The binder covers a compact patch of the type IV pilus assembly protein PilZ from Pseudobacteroides, where a loop carrying phenylalanine lies beside a helix bearing glutamates. All structures and binding outcomes here are predictions from modeled complexes, not measurements.

Target sequence: MTDNKKYPSCNVIGNGKLEILSSGKTIPFKLLSMSAAGVLVHMEEDLDTSLQVLIHIVLKSGFFDVRINAEGVTGISSKLDSGFQCEIAFTNLSEDDQNEINELMISSCDLSYV

Starting nanobody, numbered sequentially along the chain: QVKLEESGGGLVQAGGSLRLSCAASGRPFSIYEMGWFRQTPGKERELVAAISTRGRRIHYADSVKGRFTISRDNAKSTVYLQMNSLKPEDTAVYYCAALLVKTNELYWGPGTQVTVSS

Backbone model:
Amino acid sequence: MTDNKKYPSCNVIGNGKLEILSSGKTIPFKLLSMSAAGVLVHMEEDLDTSLQVLIHIVLKSGFFDVRINAEGVTGISSKLDSGFQCEIAFTNLSEDDQNEINELMISSCDLSYV
Amino acid sequence: QVKLEESGGGLVQAGGSLRLSCAASGRPFSIYEMGWFRQTPGKERELVAAISTRGRRIHYADSVKGRFTISRDNAKSTVYLQMNSLKPEDTAVYYCAALLVKTNELYWGPGTQVTVSS
């Protein structure tokens, strides 16, 4: 059995954009939560599942503006009262980038592995 | 609460160097992000440099990149600012700041004067 890794995660304040690789279309988003496995975002339009994307995240953590650029794939999308909530899983994230995101989440929020 | 005390300020000629130190007491140093700010009369304090709790992230203002180096020694509860190639426009009161990221609580030292003469 392959172990499921648990990554520290927290609700964060940030934003960014994604680019759909097949079309080049870009969509802005607000960041809801993040971990080394991926992000939960809010967007004004829906997305199909399983799209390959480039994702560009900007968030403030303490004294730092943190920029994260990663490849990802879209997952479950849910309609909200305004807009859509979409999961995006990171792909090909290096161990160094994973460690950096983990430390960022630990330092930024009350810790719970969700 | 954490208490901060800066030292190492003074008068120096343009092109010279100074090393500022900021000693922390009262709470564990390793839980704070640390920063150096500076302020001239009539202006807001500006962030000069910042360093994360373990030193993995470092930020410099564009005006000091390549000339200033921030570092920390968590065992000594101290953050440093090495200031090289000083210019008259670096003249300011320099403040040490400690930020507890998860609560956004920010603490200041009393400041130390740096004066760079032509």

At the start, the binder's E33, F37, A50, L99 and L106 surround target F63. CDR2 covers the neighboring F64 and reaches the helix at E100 and E103, while CDR3 extends to target residues S107 through D110. Each variant is made from, and compared with, the best design so far, called the template.

## Variant 1: CDR1, CDR2 and CDR3

S30T+T53W+L99A is a poorer predicted binder than the starting template. The variant has no reliable pose, so its contacts cannot be read. Of the original residues, only L99 in CDR3 steadily touches the target, at G62 and F63. Alanine would leave that hydrophobic contact underfilled, a plausible cause that this combination does not isolate.

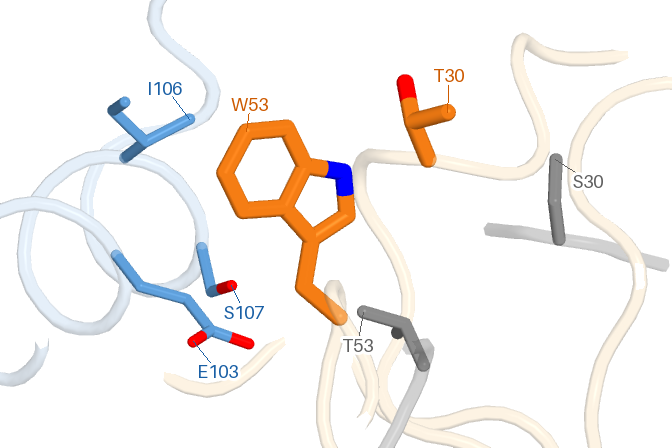
T53W and S30T with target E103, I106 and S107, showing old side chains in gray, new ones in orange and target residues in blue. Each close-up shows one of several predicted models, with close polar atoms joined by dashes; the text counts only contacts that most of the models share.

## Variant 2: position 32

Y32F scores level with the template, which stays. This CDR1 ring makes no steady target contact with or without its hydroxyl. Elsewhere, binder R57 loses touch with target V66, at no evident cost.

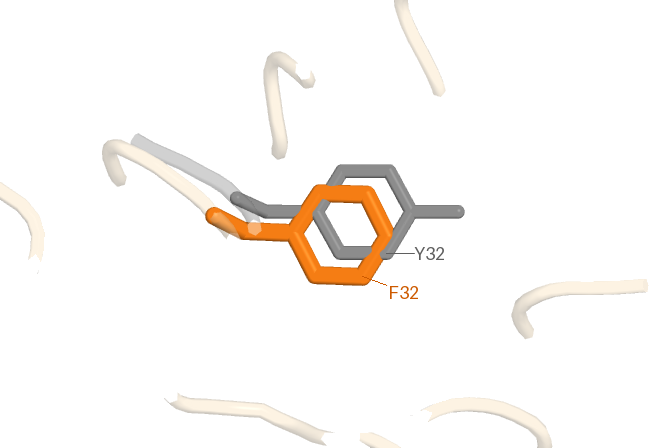
Y32F, with no target residue close enough to draw.

## Variant 3: position 28

P28T is computed to be neutral and is not kept. Neither proline nor threonine engages the target from this part of CDR1, and proline's backbone constraint appears dispensable.

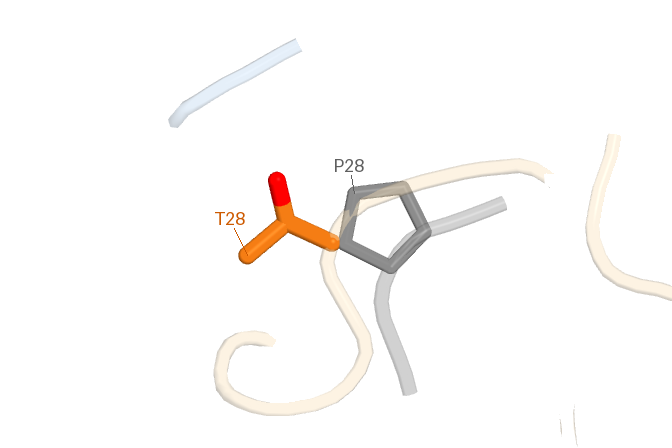
P28T, with no target residue within drawing range.

## Variant 4: position 33

E33Q is predicted to improve binding and enters the template. The CDR1 glutamate lies against target F63 and F64 and hydrogen-bonds to the F63 backbone. Glutamine preserves these contacts and adds hydrogen bonds to target S61, including its backbone. An amide can both donate and accept hydrogen bonds and avoids placing a charge beside aromatic rings, which probably explains the gain.

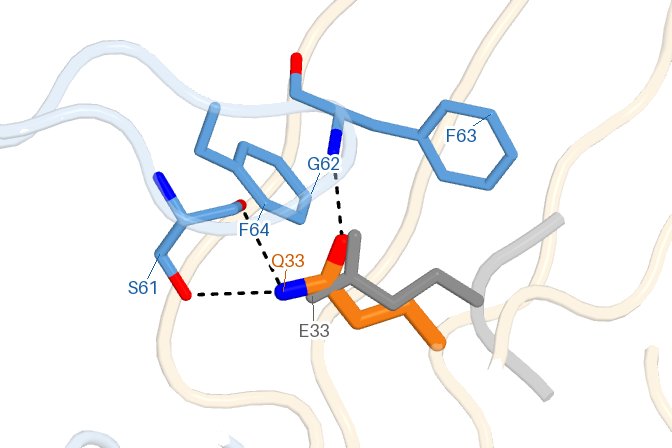
E33Q with target S61, G62, F63 and F64.

## Variant 5: CDR1 and CDR2

Q33E+A50V+S52R scores below the template and is dropped. Restoring glutamate removes the hydrogen bonds from position 33 to target S61. In CDR2, V50 touches target F63 and F64 as alanine does. R52 replaces serine's hydrogen bond to target E103 with salt bridges to E100 and E103, and also bonds to S61.

These additions do not rescue the variant, which also loses the contacts of binder R57 with target V66 and binder K102 with target C109. Reversing a favorable edit likely contributes, but the three effects cannot be separated.

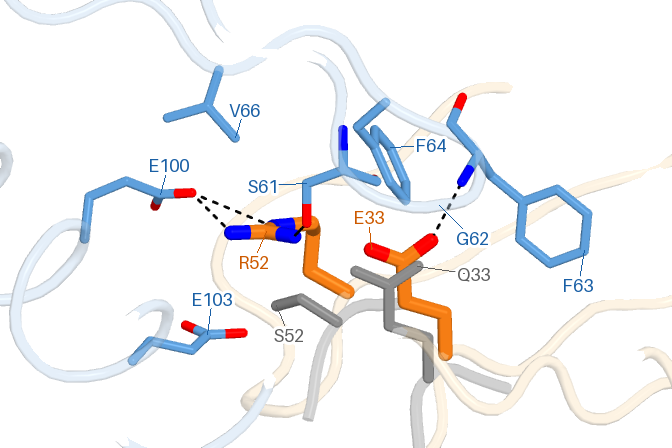
Q33E and S52R with target S61, F63, F64, E100 and E103.

## Variant 6: positions 55 to 57

G55P+R56Y+R57E is predicted to impair binding severely and is discarded. No dependable pose emerges. In the template, G55 grazes target E103, R56 rests against it, and R57 covers F64 and V66 while pairing with E100. The edits remove two positive charges and introduce a negative one facing an acidic helix, so repulsion is a reasonable inference. Proline may also distort the CDR2 turn.

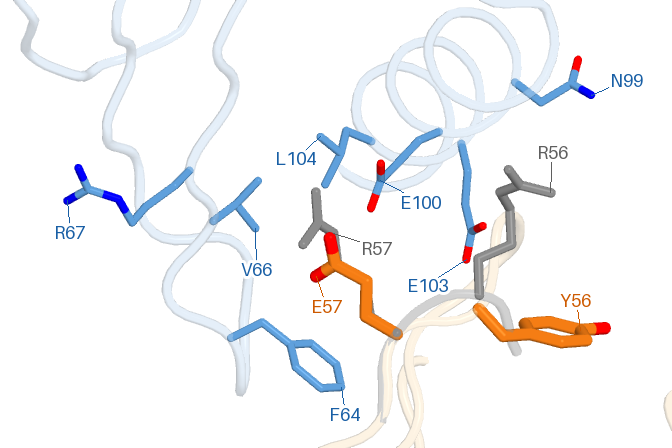
R57E and R56Y, overlaid on the template's pose, with target F64, V66, E100 and E103.

## Variant 7: position 32

Y32F, now in the Q33 template, again leaves predicted binding essentially unchanged and is not retained. Neither ring steadily contacts the target, although neighboring Q33 gains a contact with target G62.

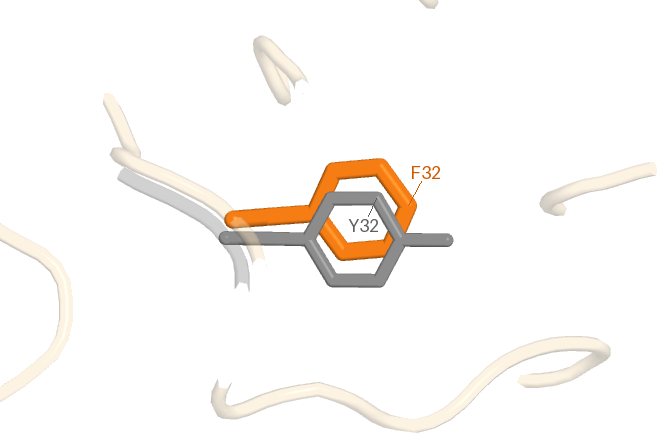
Y32F, with no target residue near enough to show.

## Variant 8: CDR1, CDR2 and CDR3

S30T+T53W+L100F is a better predicted binder and becomes the template. Binder positions 30 and 100 have no steady target contact before or after. In CDR2, T53 gives up a hydrogen bond to target E103, and the broad tryptophan ring lies against E103 and S107. Binder R56 gains a salt bridge to target E100, and contact with target S107 passes from binder V101 to K102.

Tryptophan's coverage of the helix is the most visible change, but no variant tests it alone. S30T and T53W also occur in variant 1, which strengthens the suspicion of L99A there, although the templates differ.

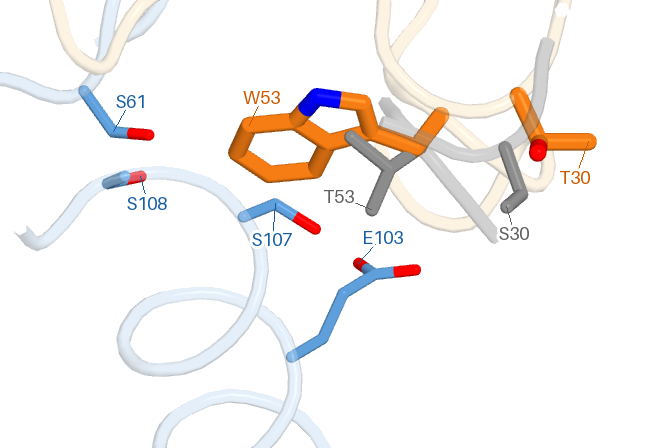
T53W and S30T with target S61, E103, S107 and S108.

## Variant 9: position 102

K102N is computed to be unfavorable, so lysine stays. From CDR3, it runs along target S107, S108 and C109 and hydrogen-bonds to the I106 backbone. Asparagine contacts only S108, bonding to its backbone instead. The shorter, neutral side chain apparently cannot span the end of the helix, where exposed carbonyls generally suit a positive charge.

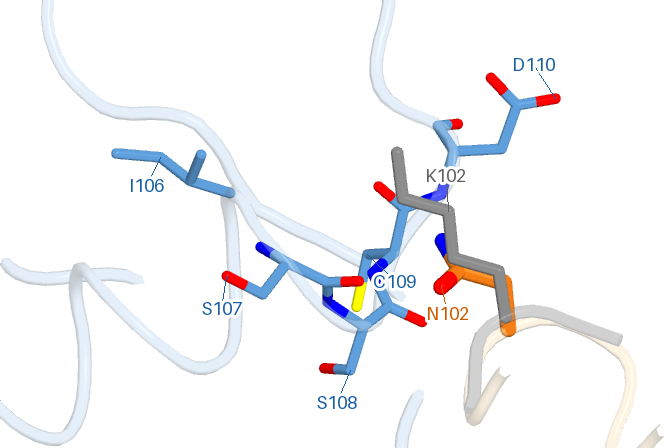
K102N with target I106, S107, S108, C109 and D110.

## Variant 10: CDR2 and CDR3

R57S+V101I+K102N scores far below the template and is set aside. Its placement on the target is too uncertain to interpret. The edits shorten two long basic side chains, R57 at target F64, V66 and E100, and K102 at the helix end. They also enlarge V101, which sits against target G62 and S108. K102N is unfavorable alone, and weakening both sides of the interface may compound the loss.

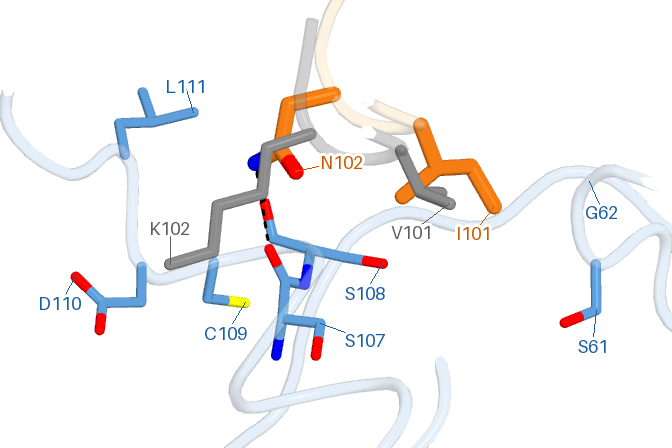
K102N and V101I with target G62, S107, S108 and C109.

## Variant 11: position 52

S52D scores above the template and is carried forward. Serine and aspartate both touch target F64 from CDR2, and binder W53 loses its contact with target E103. These contacts do not explain the gain. Aspartate might help organize the arginine-rich loop around it, but that is conjecture.

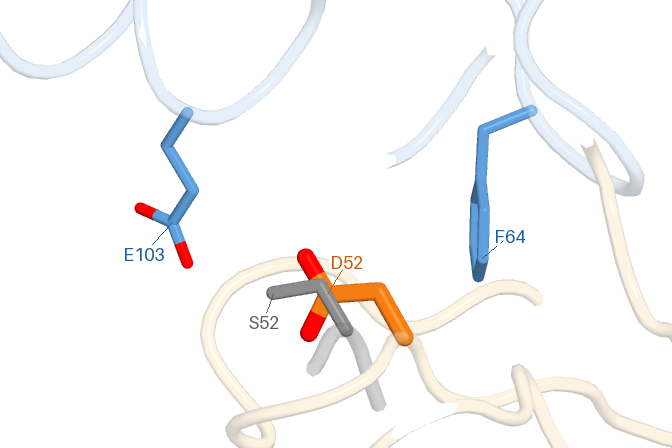
S52D with target F64 and E103.

## Variant 12: position 29

F29K is a much poorer predicted binder and is not adopted. Neither residue steadily touches the target. Binder W53 loses target S107, while binder Q33 gains G62 and binder K102 gains a salt bridge to D110. Phenylalanine here commonly anchors CDR1 in the nanobody core, so a charged replacement may unsettle the loops, an indirect cost that the new salt bridge does not offset.

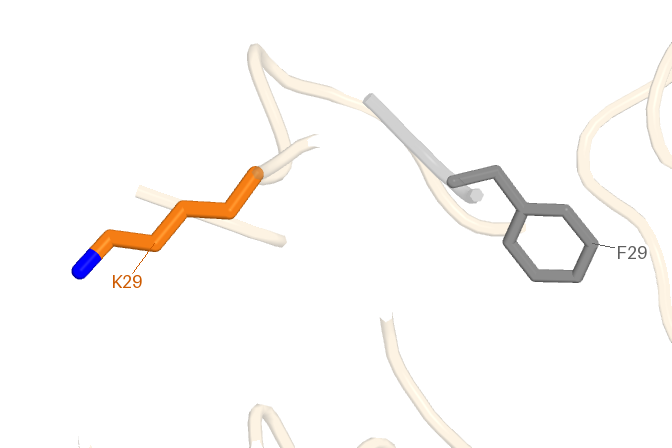
F29K, with the template overlaid on the variant's pose and no target residue close enough to draw.

## Variant 13: CDR1 and CDR3

P28T+F29K+K102N is computed to be strongly unfavorable, and the template stands. Positions 28 and 29 remain away from the target, but the pose shifts. N102 touches only target L111, abandoning lysine's contacts with I106 through C109. Binder Q33 and D52 lose target F64, and W53 loses S107.

Binder Y32 and R57 form new hydrogen bonds to target S61, and Y32 reaches S107, without compensating. The result agrees with the separate penalties for F29K and K102N.

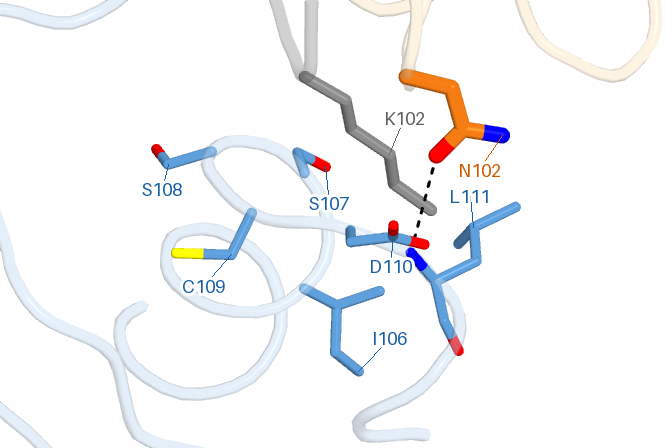
K102N with target I106, S107, S108, C109 and L111.

## Variant 14: position 57

R57S is predicted to impair binding, so arginine remains. Serine still touches target F64 but loses V66 and the salt bridge to E100. New contacts from binder W53 to target L104 and from binder R56 to target E103 do not make up the difference. Arginine probably serves twice here, laying its long chain over hydrophobic residues and presenting its charge to glutamate.

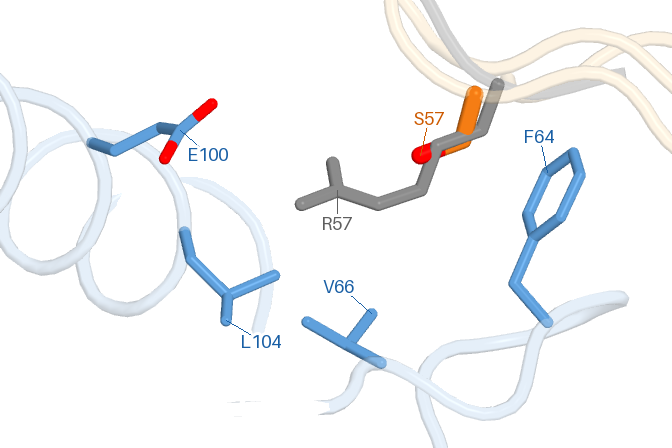
R57S with target F64, V66, E100 and L104.

## Variant 15: position 54

R54N is a poorer predicted binder than the template and is not kept. The CDR2 arginine forms a salt bridge with target E103, whereas asparagine scarcely reaches it. The loss suggests that this acidic helix favors a long, positively charged partner.

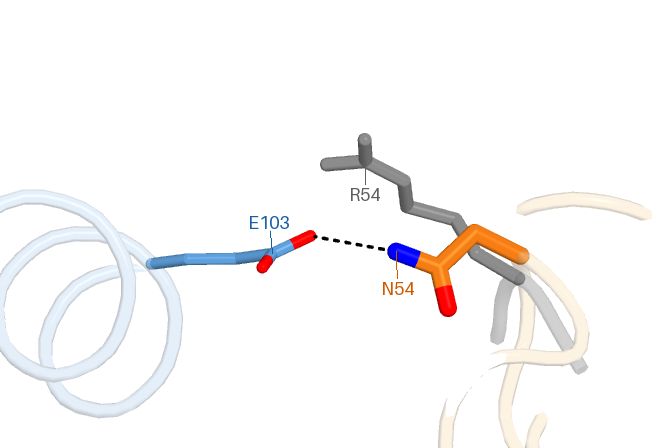
R54N with target E103.

## Variant 16: position 35

G35L scores far below the template, so glycine stays. At the end of CDR1, glycine only grazes target F63, while leucine presses against it. Binder Q33 and F37 both lose F63, and binder H59 switches from target F64 to F63. Binder W53 gains target L104, and binder V101 gains S61. Leucine appears to fill space that the F63 ring needs, displacing it from its other partners.

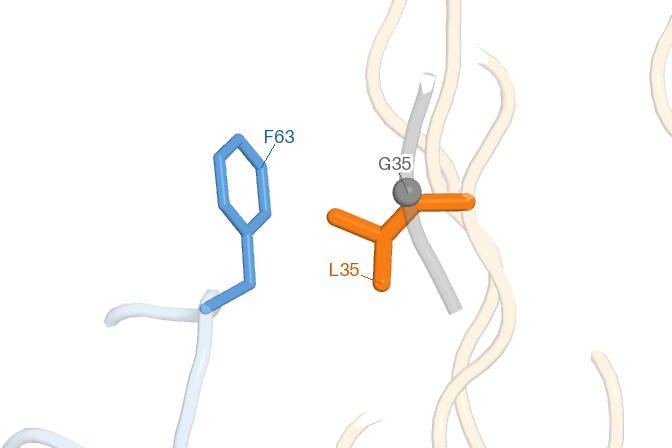
G35L with target F63.

## Variant 17: position 51

I51V makes no appreciable difference to predicted binding and is not carried forward. Both side chains have only marginal contact with target F64, so shortening this CDR2 residue by one carbon changes little at the interface.

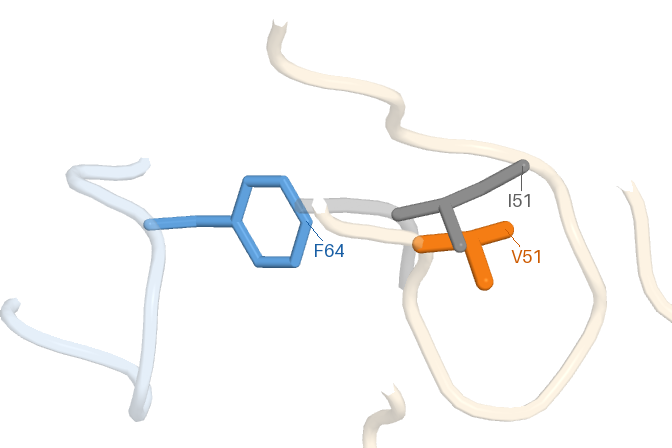
I51V with target F64.

## Variant 18: CDR1, CDR2 and CDR3

M34L+A50V+L99D is predicted to impair binding greatly and is discarded. The model finds no convincing pose. All three original residues border target F63: M34 marginally, A50 together with F64, and L99 together with G62. Burying aspartate beside the ring is the likeliest problem, consistent with the earlier loss involving L99A. A50V also appears in two unfavorable variants, however, and none of these edits is tested alone.

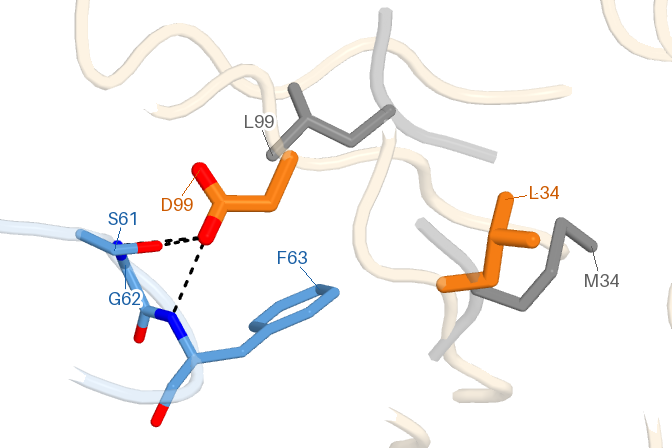
L99D and M34L with target S61, G62 and F63.

## The final design

The best design is variant 11, which carries S30T+E33Q+S52D+T53W+L100F. It is a far better predicted binder than the starting nanobody, and its interface is modeled with moderate confidence.

Final sequence: QVKLEESGGGLVQAGGSLRLSCAASGRPFTIYQMGWFRQTPGKERELVAAIDWRGRRIHYADSVKGRFTISRDNAKSTVYLQMNSLKPEDTAVYYCAALFVKTNELYWGPGTQVTVSS

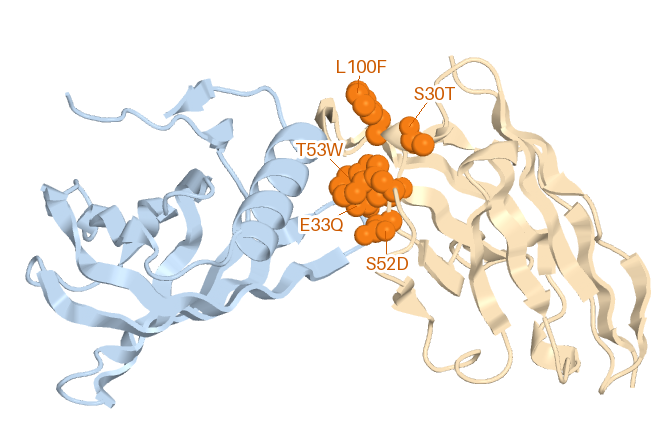
The final complex, with the target in pale blue, the binder in pale orange and side chains that differ from the start as orange spheres.

## What the predictions favor

Target F63 and F64 form the center of the interface. The predictions favor a roomy, largely hydrophobic pocket for F63, lined by binder F37, A50, L99 and L106, with glycine at 35 leaving space. Binder H59 and D52 border F64, and aspartate is preferred to serine at 52 for unclear reasons. At binder position 33, a neutral amide that can bond to the target backbone at S61 and F63 is favored over an acid.

Along the helix, target E100 and E103 favor long basic side chains, supplied by binder R54, R56 and R57, with single edits supporting 54 and 57. Lysine at binder 102 spans the helix end beside V101. Tryptophan at 53 covers target S107, although its benefit is established only in combination with other edits.

The predictions disfavor bulk at binder position 35, short neutral residues at 54, 57 or 102, and lysine in place of F29, even though F29 makes no steady target contact. Small or charged residues at 99 and an acid at 57 are suspect on evidence from combined edits. The modest substitutions at 28, 32 and 51 offer no predicted gain.